The starting design is a nanobody (VHH) directed at the archaeal 50S ribosomal protein L7Ae. Every structure and binding outcome described here comes from a structure prediction model, and none has been measured in an assay.

Target sequence: MSAAHVRFETPADLNDQTYEMIKLVRESGRIKKGSNEVTKSAERGQAKMVIMAEDVNPPELLAHIPLICEEKGIPYAYVTSQQYLAAESGLPDGSRTASIAIIEVGSSANEAFAEIVANVEKLKA

Starting nanobody: DVQLVESGGGLVQAGGSLRLSCAASGFTISDYNMYWGRQAPGKGREWVSGIYRVGDITAYASSVKGRFTISRDNAKNTLYLQMNNLKPEDTALYYCVKRSIIRDSGGLPYEVYNYWGQGTQVTVSS

Residues are numbered sequentially along each chain, not by an antibody scheme. The nanobody's CDR3 lies along the target helix carrying L67, E70 and E71, while CDR2 covers the adjoining target segment from K72 to P75. CDR2 also joins CDR1 and the framework against a second target helix, around E121. Each candidate is made from the parent sequence, meaning the best design so far.

## Candidate 1: R99K, R103L, P109L

All three swaps fall in CDR3. Binder R99 and R103 form salt bridges with target E70 and E71 respectively, and P109 rests against target L67 and E71. The candidate is predicted to bind worse, so the starting design stays. The model cannot place the variant reliably. Weakened charge pairing or a loop loosened by losing proline could be responsible, but the effects cannot be separated.

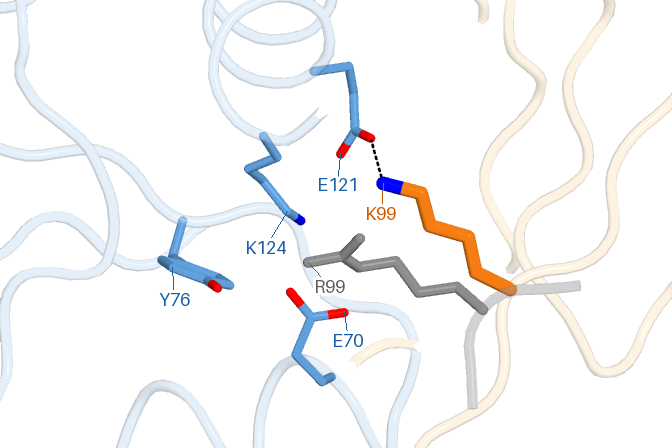
R99K is shown with the old side chain in gray, the new one in orange, and target E70, Y76, E121 and K124 in blue. The close-ups each come from a single predicted structure, whose polar contacts are dashed; the text follows the consensus of the predictions, so the two can differ.

## Candidate 2: Y52F

Y52 in CDR2 lies against target G73, I74, P75, V117 and E121, and hydrogen bonds to E121. With its hydroxyl removed, the design is predicted to bind better and becomes the parent sequence. F52 keeps its contacts with P75, V117 and E121, while binder R99 loses its close packing against target E70. The largely nonpolar patch may suit a plain ring, with the hydrogen bond too weak to repay burying a hydroxyl.

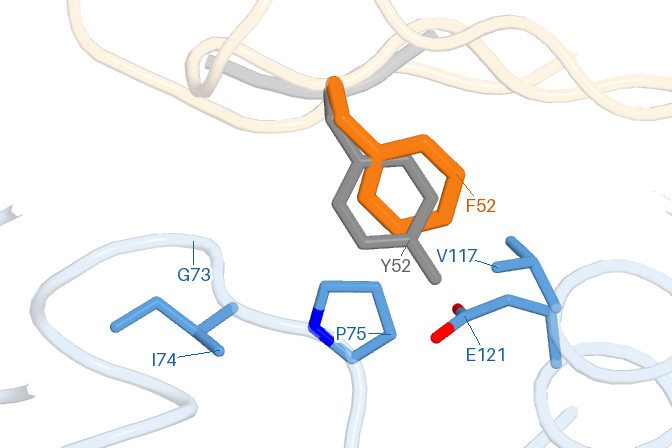
Y52F is shown among target G73, I74, P75, V117 and E121.

## Candidate 3: L108F

This swap enlarges L108, a CDR3 residue without a lasting target contact. Predicted binding is about the same, and leucine is kept. F108 finds no steady partner either, which probably explains why the extra bulk matters so little.

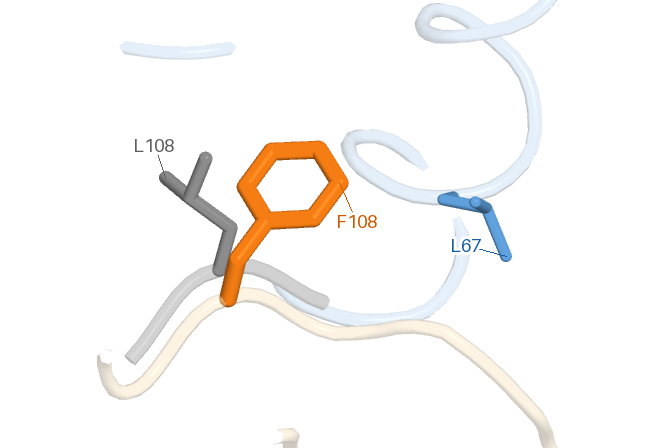
L108F is shown with target L67.

## Candidate 4: F52W, V54I, R103K

In CDR2, F52 touches target P75, V117 and E121, and V54 touches target K48. In CDR3, R103 pairs with target E71. Swapping each for a similar residue gives a design predicted to bind far worse, and it is dropped. No dependable complex emerges. Tryptophan may be too large for the site, or lysine a poorer partner for E71, although no single swap can be blamed.

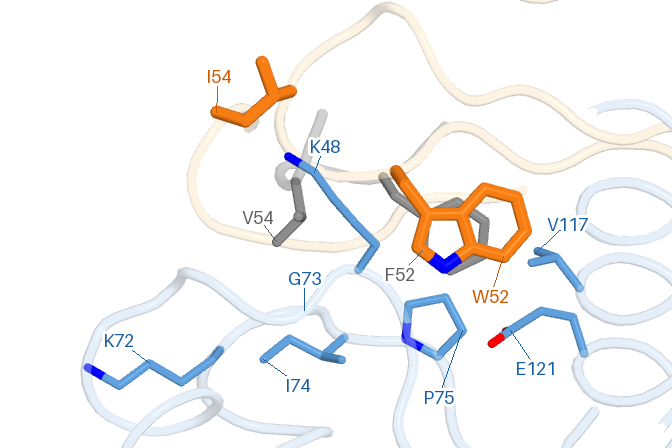
F52W and V54I appear with target residues including K48, P75, V117 and E121.

## Candidate 5: V54Q, A59F, I101V

Binder V54 and A59, both in CDR2, meet target K48 and target V117 and A118 respectively, while I101 in CDR3 lies against target E70 and E71. This combination is predicted to bind far better, and all three swaps enter the parent sequence.

Q54 touches target K72 and hydrogen bonds to its backbone, F59 covers A118 and E121, and V101 keeps the old isoleucine's partners. Binder W47 and R99 gain hydrogen bonds to the backbone of target K124 and A125 respectively, though W47 leaves A118 and E121. Target G73 now meets binder F52 instead of N33. The gain plausibly reflects a better seating of the whole interface, and the credit belongs to the swaps jointly.

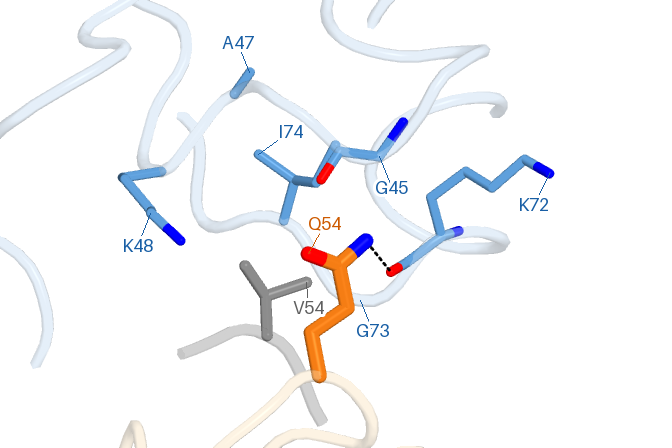
V54Q is shown near target residues including K48, K72 and G73.

## Candidate 6: F52K

Lysine replaces the CDR2 ring that sits against target G73, P75, V117 and E121. The result is predicted to bind far worse, so F52 stays. The nanobody shifts, K52 holds no consistent contact, and binder Q54 loses its bond to the target K72 backbone. A flexible, charged side chain is probably a poor substitute for a ring on this nonpolar patch.

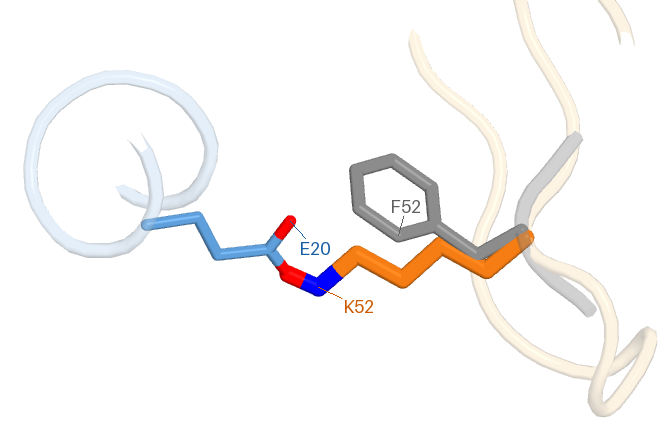
F52K is shown with target E20, the parent overlaid on the candidate's pose.

## Candidate 7: I57T, F59V

Both swaps shrink CDR2 side chains: I57 contacts target P75, and F59 contacts target A118 and E121. The pair is predicted to bind far worse and is not carried forward. Its placement on the target is uncertain. Lost hydrophobic surface is a reasonable explanation, though either position could account for it.

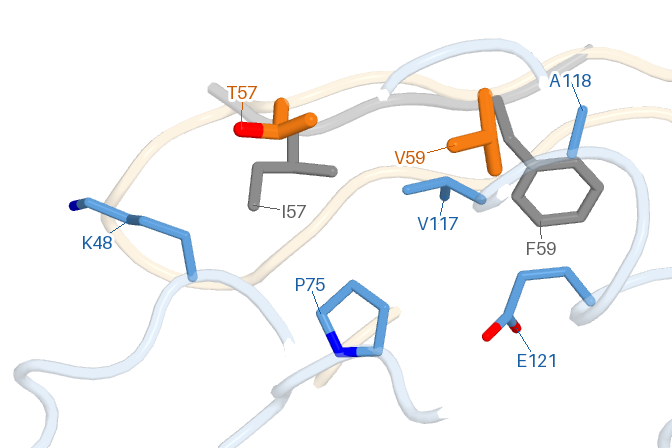
F59V and I57T are overlaid on the parent's pose, with target K48, P75, V117, A118 and E121.

## Candidate 8: L108F

The CDR3 swap recurs in the current parent sequence, where L108 still has no regular contact with the target. The prediction is essentially unchanged, and the swap is not adopted. F108 also stays free of the target, suggesting that this position lies outside the working interface.

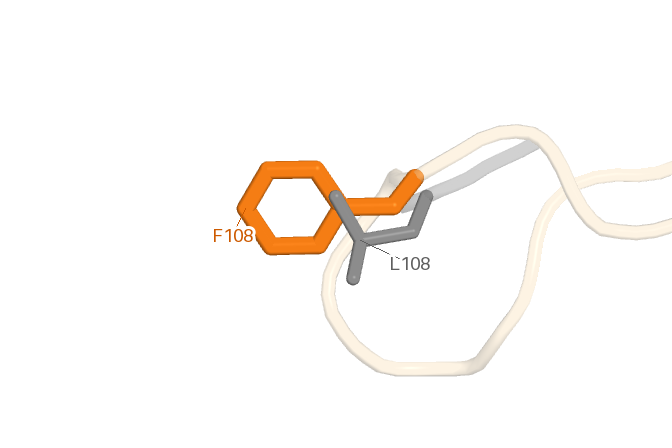
L108F is shown with no target residue near enough to draw.

## Candidate 9: R99K

R99 in CDR3 forms a salt bridge with target E70, leans against K124 and hydrogen bonds to the backbone of A125. With lysine in its place, the nanobody is predicted to bind far worse, and arginine is retained. The model settles on no trustworthy arrangement. Positive charge alone appears insufficient, perhaps because arginine's longer reach and branched tip let it engage E70 and A125 together.

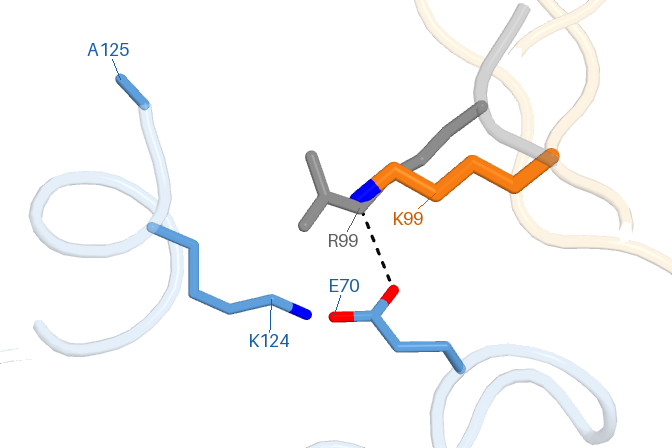
R99K is shown with target E70, K124 and A125.

## Candidate 10: Y35S, Q54L

Y35 in CDR1 hydrogen bonds to target E121, and Q54 in CDR2 touches target K72 and bonds to its backbone. Predicted to bind far worse, this candidate leaves the parent sequence unchanged. Its contacts cannot be read with confidence. Serine is probably too short to reach E121, and a leucine side chain cannot hydrogen bond, so either loss may matter.

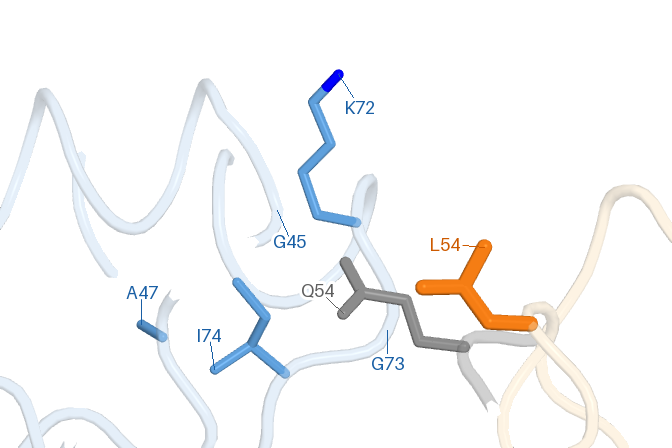
Q54L appears beside target G45, A47, K72, G73 and I74.

## Candidate 11: F59I, R99D, R103S

F59 in CDR2 covers target A118 and E121. In CDR3, R99 engages target E70, K124 and A125, and R103 pairs with target E71. The variant is predicted to bind far worse and is discarded, with no well-defined binding mode. Removing both arginines and setting a negative charge near E70 probably spoils the match to this acidic helix, and losing the ring may add to the cost.

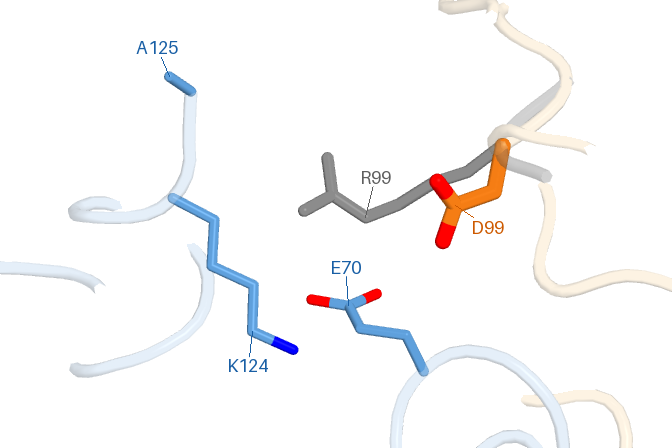
R99D is overlaid on the parent's pose, with target E70, K124 and A125.

## Candidate 12: I57L, Y110F

I57 in CDR2 rests on target P75, while Y110 in CDR3 only grazes target L67. Together the swaps yield a design predicted to bind better, which becomes the parent sequence. L57 still meets P75, and F110 remains at the fringe of L67. The contacts do not explain the gain or show which swap supplies it.

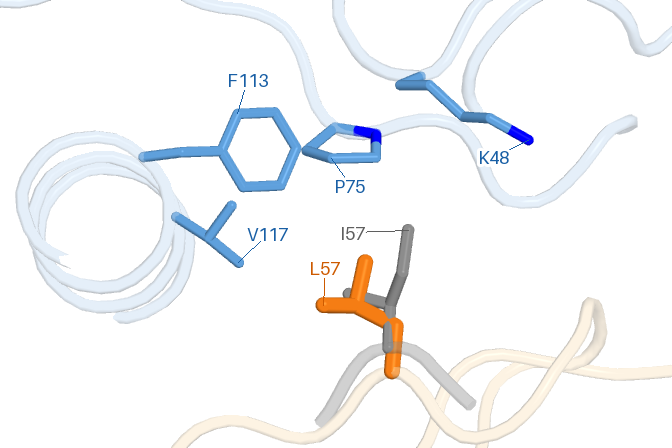
I57L is shown with target K48, P75, F113 and V117.

## Candidate 13: N114D

N114 in CDR3 hydrogen bonds to the backbone of A125, the target's last residue. The aspartate version is predicted to bind far worse, so asparagine remains. No reliable placement is found. Aspartate has nearly the same shape but lacks the amide's hydrogen bond donor, and its charge may be repelled by the target's terminal carboxylate.

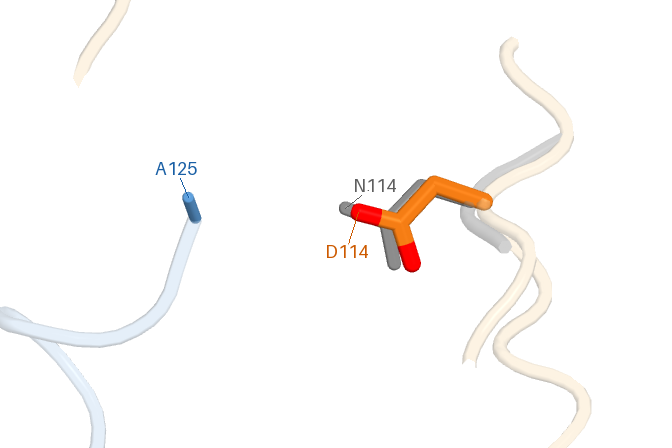
N114D is overlaid on the parent's pose, beside target A125.

## Candidate 14: R53Q, L57K

In CDR2, R53 hydrogen bonds to the backbone of target E71 and lies along K72 and G73, while L57 contacts target P75. This candidate is predicted to bind far worse, and neither swap is kept. The modelled complex is too uncertain to inspect. A charge beside nonpolar P75 could be costly, but a contribution from Q53 cannot be excluded.

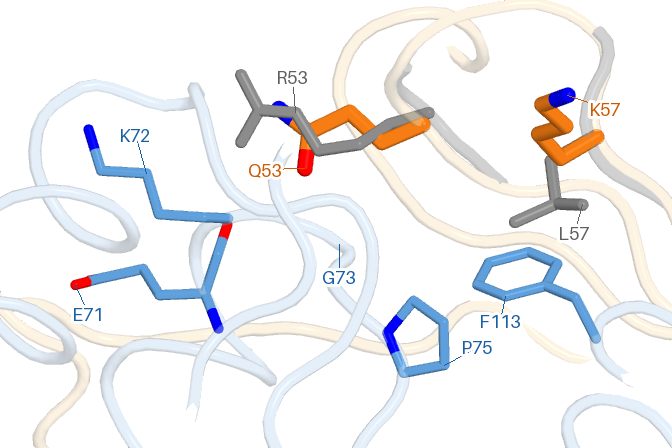
R53Q and L57K are overlaid on the parent's pose, with target E71, K72, G73, P75 and F113.

## Candidate 15: R53I

Here binder R53 changes alone, from the same position against target K72 and G73 and the backbone of E71. The design is predicted to bind better and takes over as the parent sequence. I53 keeps the contacts with K72 and G73 without the hydrogen bond, and binder F52 no longer reaches G73. Compact nonpolar packing may be worth more here than a polar bond, and removing a positive charge near K72 may also help.

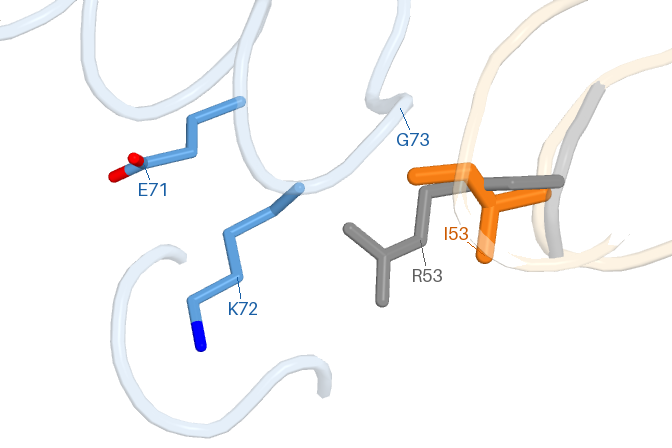
R53I is shown with target E71, K72 and G73.

## Candidate 16: N33L, I53K, Q54R

N33 in CDR1 just brushes target G73. In CDR2, I53 sits against target K72 and G73, and Q54 now makes only a marginal contact with target K48. The three swaps give a nanobody predicted to bind far worse, and the parent sequence stands. The model offers no convincing docking. New positive charges near target K48 and K72 may be repelled, although the role of L33 is unresolved.

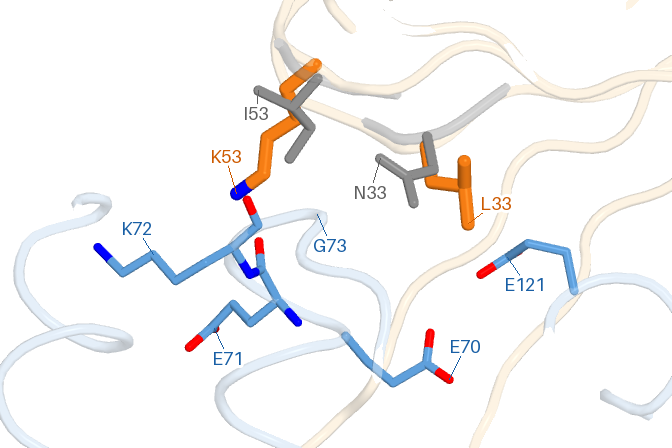
I53K and N33L appear with target E70, E71, K72, G73 and E121.

## The resulting design

The best design is candidate 15, which is predicted to bind far better than the start and has a confidently modelled interface. It carries Y52F, R53I, V54Q, I57L, A59F, I101V and Y110F.

Final nanobody: DVQLVESGGGLVQAGGSLRLSCAASGFTISDYNMYWGRQAPGKGREWVSGIFIQGDLTFYASSVKGRFTISRDNAKNTLYLQMNNLKPEDTALYYCVKRSVIRDSGGLPFEVYNYWGQGTQVTVSS

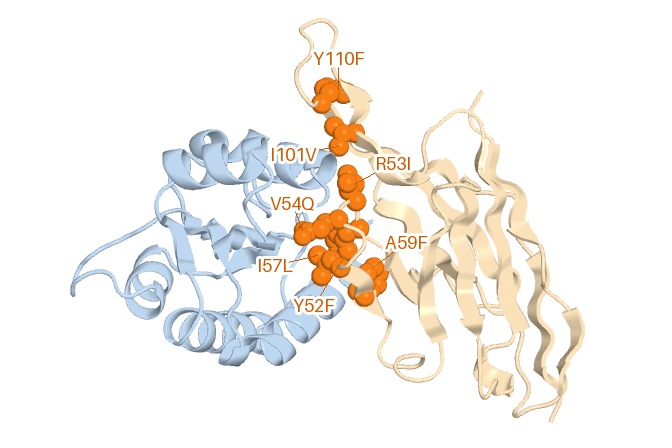
The final complex is shown with the target in pale blue, the binder in pale orange, and side chains that differ from the start as orange spheres.

The predictions favor a largely hydrophobic CDR2 face. Binder position 52, against target P75, V117 and E121, does better with phenylalanine than with tyrosine or lysine, and position 53, against target K72 and G73, prefers isoleucine to arginine. Binder L57 on target P75, binder F59 on target A118 and E121, and glutamine at position 54 are also favored, though only on the evidence of combined swaps.

Around that face, the modelled interface relies on specific polar partners. Binder R99 pairs with target E70, and both R99 and N114 hydrogen bond to the target A125 backbone; neither tolerates the close substitute tried. Binder R103 with target E71 and binder Y35 with target E121 also look worth preserving, although neither is changed alone. In the framework, W47 bonds to the target K124 backbone and K65 pairs with target E115, both untested, while position 108 accepts leucine or phenylalanine equally.

The predictions argue against lysine at binder positions 52 and 99 and aspartate at 114. More tentatively, they disfavor shrinking the side chains at 57 and 59, enlarging 52 to tryptophan, or adding positive charge to CDR2.